User: The target is a chemotaxis phosphatase CheX-like domain-containing protein from Spirochaetota: MKAEYANVFIRSAVHVFKKELNINMSRQSLIKKNAPIPGLPVCIILGITGHVRGQVVYSLDKSFAQDITHAMLPNKLPHELKKYINSAVGEIGNMITGQASIELAGQDKIINLTPPAVFTGDQMVVDFLEMPTVSLRLLSEMGMLEINIAIMEEVL
The starting design is a 63-residue minibinder: MDRNDKLVEFAEELFEEHPEDGDYRVEIDEEDDDYDTVTLYDPNGKELKKATIDADLKLEIVR

Predicted starting complex, target first:
């Protein structure tokens, strides 16, 4: 997978977390992963088609998902946030992937996104079915975001 | 190209040098404004290689 793709997602995630949530993401780890990949308890999946194709999976702990949701909805009480968690983390995934796709498209290229799908559970596993995959780990004081990138340039 | 872009490129080259199975990991540590440290670990957590990159994008293998 091209290093350019990893860099685009790093920049997009840092920007979205700072702009929308006032959360500073720092420290980066890259992991060459063999599928299937263990998922953290909250996973957000988006599909990408067009000039590039594949999937991006964001994963994070429940506590970080709660903190993200609180940052998006600061006027809600803690016990009220539970019902908004899936929509909040789905929107964050959509913002990051949307920002990244704009950079990947440049001028006159077409990239489309699927709506985000949010999965929650323990011991989830993600399988990208032979797609070359890299995982990015971005850290904040509130938690870690793992971005699993399985995308490639469309051949032709 | 900034220093982050160069570090990610170097990480991908390190992964290509280790095609065998297992989760190879690259950690990027920001030491200060002058340089970053890049460390390659094998799937068992053993350090295999360490490098630095400075503000001029000069990459230097430490071990």
């Amino acid at each position: 997978m091209k290093a350019e793709y990893a860099n685009v997602f790093i920049r997009s995630a840092v920007h979205v977390f700072k702009k929308e949530l006032n959360i500073n993401m720092s420290r980066q780890s890259l992991i060459k992963k063999n599928a299937p990949i263990p998922g953290l308890p909250v996973c957000i999946i988006l599909g990408i088609t067009g000039h590039v194709r594949g999937q991006v999976v964001y994963s994070l702990d429940k506590s970080f998902a709660q903190d993200i949701t609180h940052a998006m909805l600061p006027n809600k009480l803690p016990h009220e946030l539970k019902k908004y968690i899936n929509s909040a983390v789905g929107e964050i995934g959509n913002m990051i992937t949307g920002q990244a796709s704009i950079e990947l498209a440049g001028q006159d290229k077409i990239i489309n996104l699927t709506p985000p799908a949010v999965f929650t559970g323990d011991q989830m596993v993600v399988d990208f079915l032979e797609m070359p995959t890299v995982s990015l780990r971005l850290l904040s004081e509130m938690g870690m975001l793992e971005i699993n990138i399985a995308i490639m340039e469309e051949v032709l | 190209m900034d220093r982050n872009d160069k570090l990610v490129e170097f990480a991908e080259e390190l992964f290509e040098e280790h095609p065998e199975d297992g989760d190879y990991r690259v950690e990027i540590d920001e030491e200060d404004d002058d340089y970053d440290t890049v460390t390659l670990y094998d799937p068992n957590g053993k350090e295999l290689k360490k490098a630095t990159i400075d503000a001029d994008l000069k990459l230097e293998i430490v071990r």
How does it sit on the target?

Expert: All structures and binding outcomes here are computed, not measured. The binder's first strand pairs with a target strand, with backbone hydrogen bonds from Y24, V26 and I28 to target K32, L30 and Q28. Along its first helix, D5 forms a salt bridge with target R11, V8 meets target A3, N7 and L30, E12 touches target A3, and F15 lies against target L30, I31 and K32.

User: Call the best design so far the parent. Is the P19W, R25Y mutant a better binder?

Expert: No, it is predicted to be poorer. In the parent, loop residue P19 grazes target K32 and strand residue R25 rests on target I31. The mutant cannot be placed reliably, so contacts don't explain the loss.

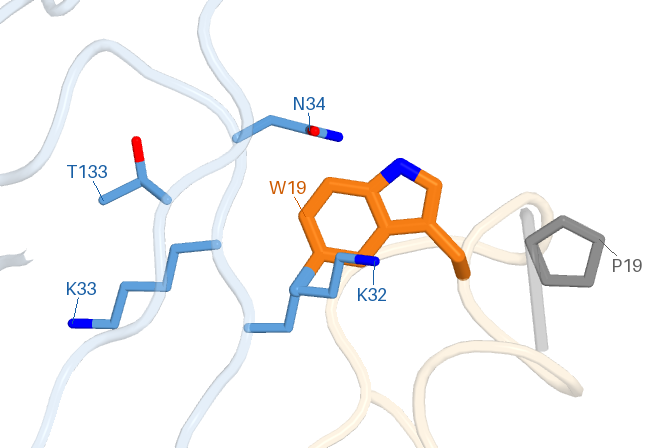
P19W with target K32, K33, N34 and T133, showing the old side chain in gray, the new in orange and target residues in blue. Dashes in these pictures mark polar contacts in a single prediction; the text goes by what most predictions agree on, which may be fewer bonds.

User: Tell me whether E12F affects binding.

Expert: It seems to: predicted binding improves greatly. The glutamate touches only target A3, whereas phenylalanine reaches from the helix to target M1, K2, A3, A6, L30 and V134. This largely nonpolar patch probably suits a ring that can be buried without stripping water from a charge. E12F is carried forward.

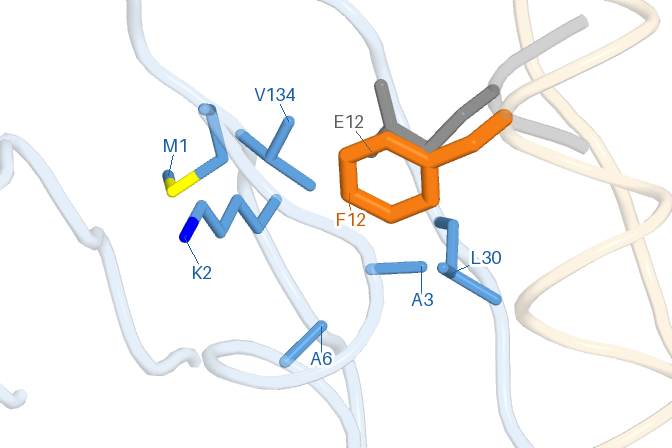
E12F with target M1, K2, A3, A6, L30 and V134.

User: Which way does affinity move with F12W and Y24F?

Expert: Downward, in the prediction. Binder position 24 keeps its backbone bond to target K32. W12 gains a hydrogen bond to the target's M1 backbone but loses target L30. The larger ring may fit less well, though neither substitution is tested alone.

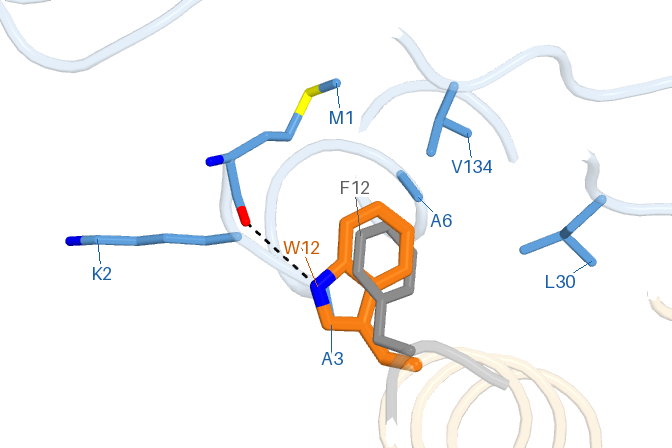
F12W with target M1, K2, A3, A6, L30 and V134.

User: Is binding diminished in the F12Y, P19S mutant?

Expert: Yes, predicted binding is diminished. Y12 loses target L30 and S19 gives up proline's faint touch on target K32, although binder V8 picks up target A3. Tyrosine's hydroxyl may sit poorly in the nonpolar patch, but the loop change could also contribute.

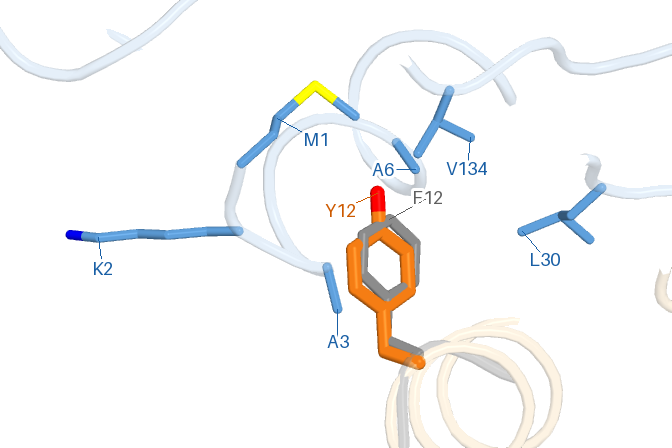
F12Y with target M1, K2, A3, A6, L30 and V134.

User: What are D23E and Y24W likely to do?

Expert: They are predicted to enhance binding. In the loop, E23 trades aspartate's salt bridge to target K33 for packing against target I31, while still touching K33. W24 keeps the backbone bond to target K32 and now also lies against it, and binder F15 gains a backbone hydrogen bond there. The larger side chains plausibly cover this strand end better. Both join the parent.

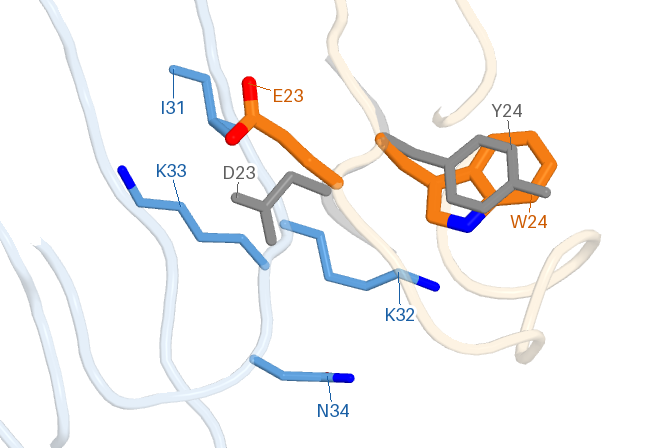
D23E and Y24W with target I31, K32, K33 and N34.

User: Might the F12H, D21E mutant bind more poorly?

Expert: Yes, far poorer binding is expected. H12 retains only target A3, and a new contact between binder L7 and target R27 doesn't compensate. Loop position 21 skims target N34 either way, so the smaller, more polar ring at 12 is the likelier cause.

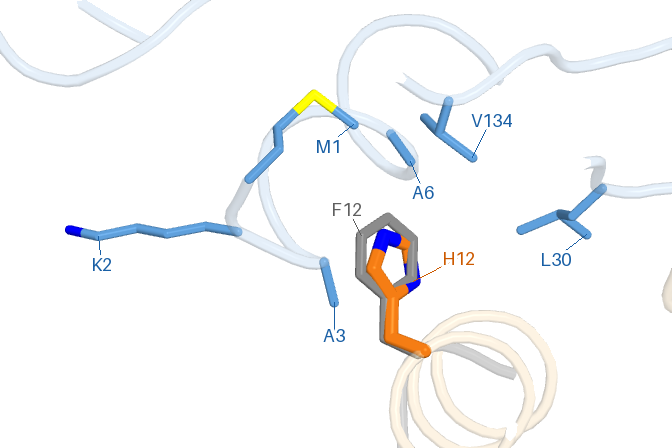
F12H with target M1, K2, A3, A6, L30 and V134.

User: Is the N4D version better than the parent?

Expert: No, they are predicted to be on par. On the helix, N4 hardly reaches target N7 and I10, while D4 forms a salt bridge with target R27. That pairing may only repay the cost of displacing water. The parent keeps N4.

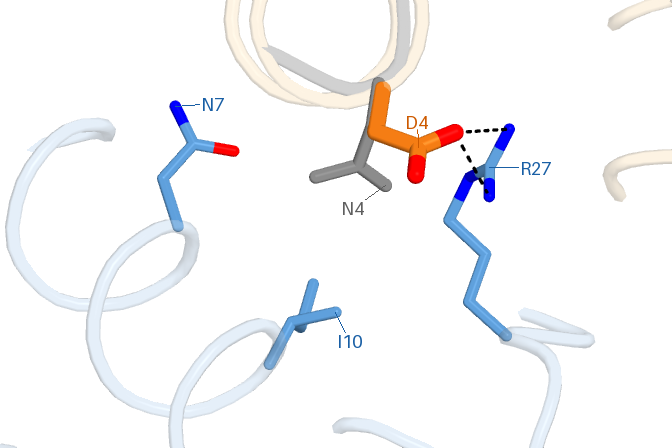
N4D with target N7, I10 and R27.

User: Tell me whether E23Q changes binding.

Expert: It seems to: modelled binding weakens. Both side chains lie against target I31 and K33, so the contacts offer no explanation. Glutamine is similar in size but neutral, suggesting that a negative charge helps near the target's lysines.

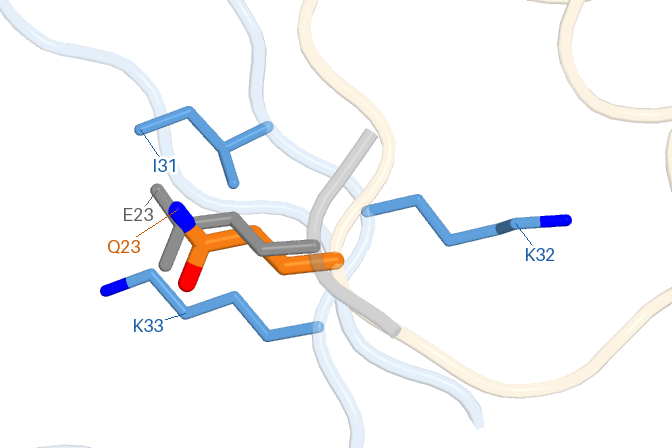
E23Q with target I31, K32 and K33.

User: Which direction does affinity take with V8H?

Expert: Predicted affinity stays put. Histidine keeps valine's contacts with target N7 and L30, hydrogen-bonds to that N7 and reaches target I10, but binder A11 loses target L30. The gains and loss may cancel, and V8 stays.

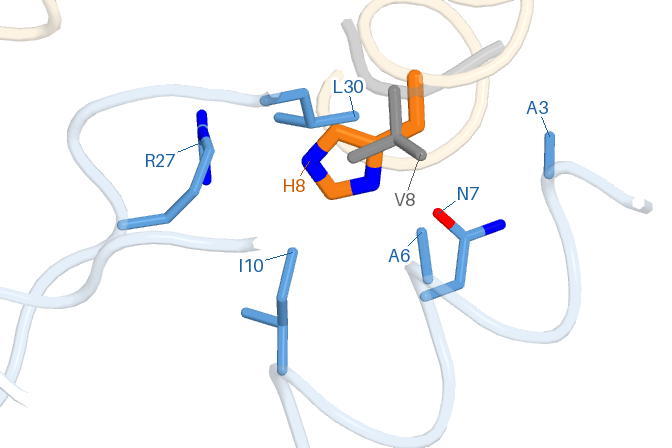
V8H with target A3, A6, N7, I10, R27 and L30.

User: Is binding diminished with F12L and F15Y?

Expert: Yes, sharply, according to the prediction. Both parent phenylalanines touch target L30, and changing them together may undermine the helix's seating. That is tentative, since the mutant has no dependable modelled position.

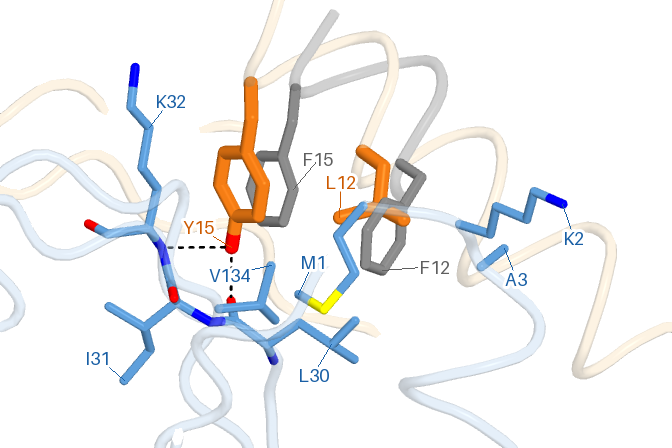
F12L and F15Y with target M1, K2, A3, L30, I31, K32 and V134.

User: What are V8I and F15Y likely to do?

Expert: They are expected to diminish binding greatly. I8 adds target A3 and I10. Y15 hydrogen-bonds to the target's L30 backbone, but stops packing against target L30 and I31 and loses the backbone bond to K32. Binder A11 and F12 also leave target L30, and W24 no longer rests against target K32. Accommodating the hydroxyl or the bulkier isoleucine may shift the helix.

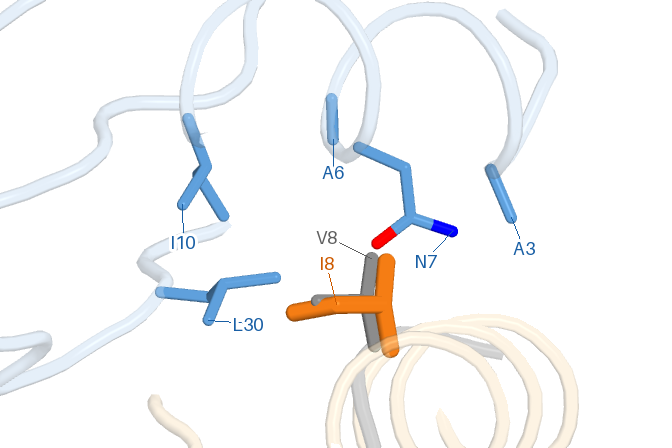
V8I with target A3, A6, N7, I10 and L30.

User: Might D5T with F12K bind more poorly?

Expert: Yes, much poorer binding is expected. K12 exchanges the ring's packing for a hydrogen bond to the target's M1 backbone, and T5 loses the salt bridge to target R11. Binder D2 takes up target R11 and N7, and E9 meets target A3, while V8 leaves target N7. A charge at the nonpolar patch is probably costly, though D5T may share the blame.

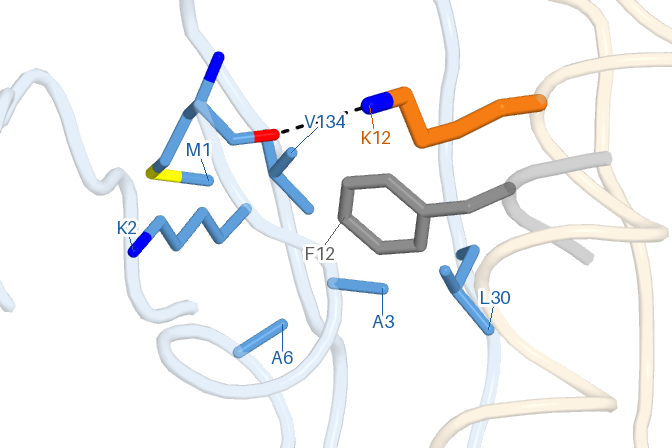
F12K with target M1, K2, A3, A6, L30 and V134.

User: Does the V8S, H18K mutant improve on the parent?

Expert: No, it is predicted to bind far worse. S8 swaps packing against target N7 and L30 for hydrogen bonds to target N7 and R27. In the loop, K18 loses the backbone bond to target K32, and binder W24 loses its packing there. The new polar bonds apparently cannot offset these losses.

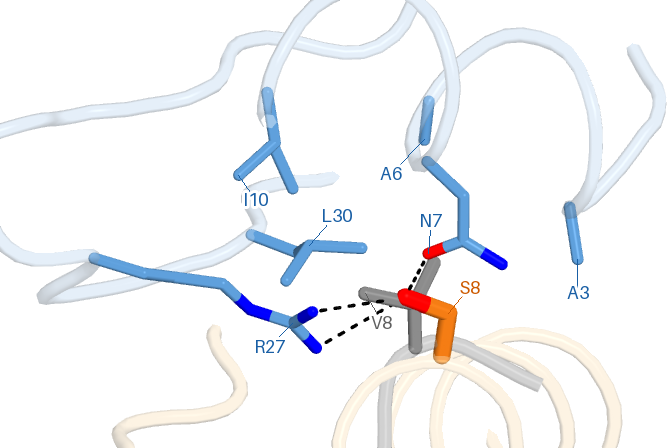
V8S with target A3, A6, N7, I10, R27 and L30.

User: Tell me whether N4A with E27D affects binding.

Expert: It seems to: computed binding improves. A4 settles against target R27, where the asparagine only skims target N7 and I10, and binder E30 also reaches that arginine. Binder strand position 27 stays at the fringe of target Q28 and S29. A small side chain at 4 may let the arginine pack closer, but neither substitution is isolated. Both are carried forward.

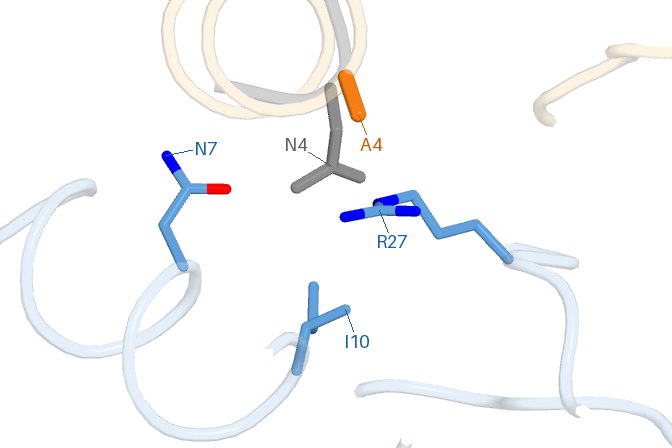
N4A with target N7, I10 and R27.

User: Which way does affinity move with A4S and D5Q?

Expert: Predicted affinity moves downward. S4 hydrogen-bonds to target R27 instead of packing there, and binder E30 loses that arginine, while V8 gains target A3. Q5 still touches target N7 but loses the backbone bond to it and the salt bridge to target R11. The missing charge is a plausible contributor.

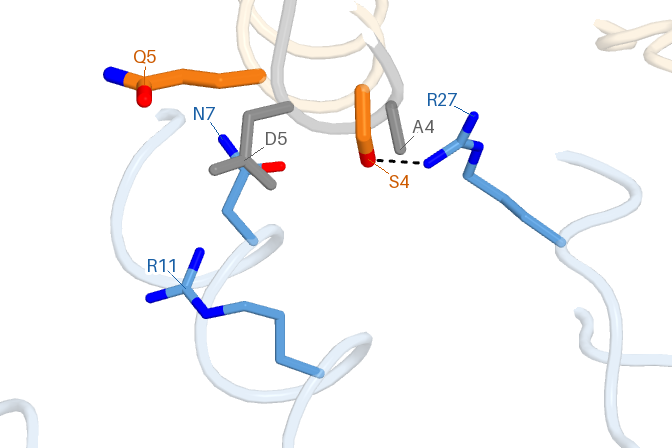
D5Q and A4S with target N7, R11 and R27.

User: Is binding diminished in the A4G, R25N mutant?

Expert: No, it is predicted to be about the same. G4 replaces packing with a backbone hydrogen bond to target R27, which also gains a salt bridge from binder D5. N25 only brushes target S29 and I31, where the arginine packs. These changes may balance, and the parent stands.

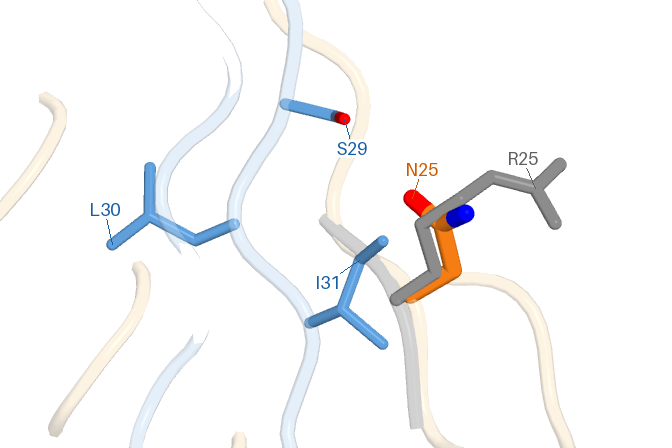
R25N with target S29, L30 and I31.

User: Which design is best overall?

Expert: The one carrying N4A, E12F, D23E, Y24W and E27D, which has a confidently modelled interface and is predicted to bind far better than the start: MDRADKLVEFAFELFEEHPEDGEWRVDIDEEDDDYDTVTLYDPNGKELKKATIDADLKLEIVR

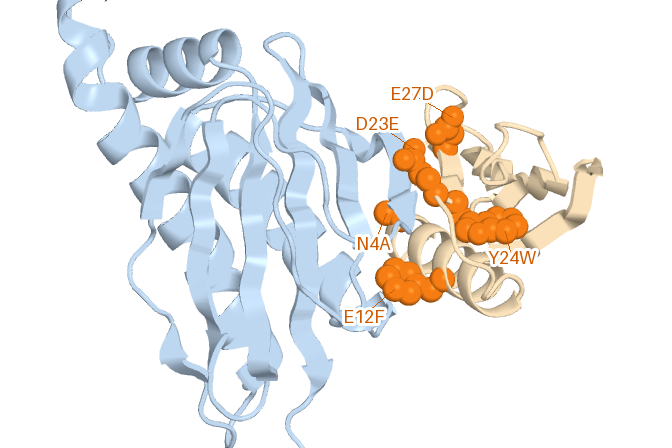
The final complex, with the target pale blue, the binder pale orange and side chains that differ from the start as orange spheres.

User: What does this target want from a binder?

Expert: Above all, the predictions favor phenylalanine at binder position 12, against target A3, A6, L30 and V134. Every mutant replacing it fares worse, though each carries another substitution. They also favor keeping F15 and a side chain at 8 that packs against target L30, such as valine or histidine.

Binder positions 24, 26 and 28 supply backbone pairing, with W24 and an acidic E23 favored beside target I31, K32 and K33. Near target R11 and R27, the favored design has an acidic D5 and a small A4, although position 4 tolerates some variety.

The predictions argue against polar or charged side chains at 12, tyrosine at 15, neutralizing 5 or 23, and giving up nonpolar packing around target L30 for extra hydrogen bonds.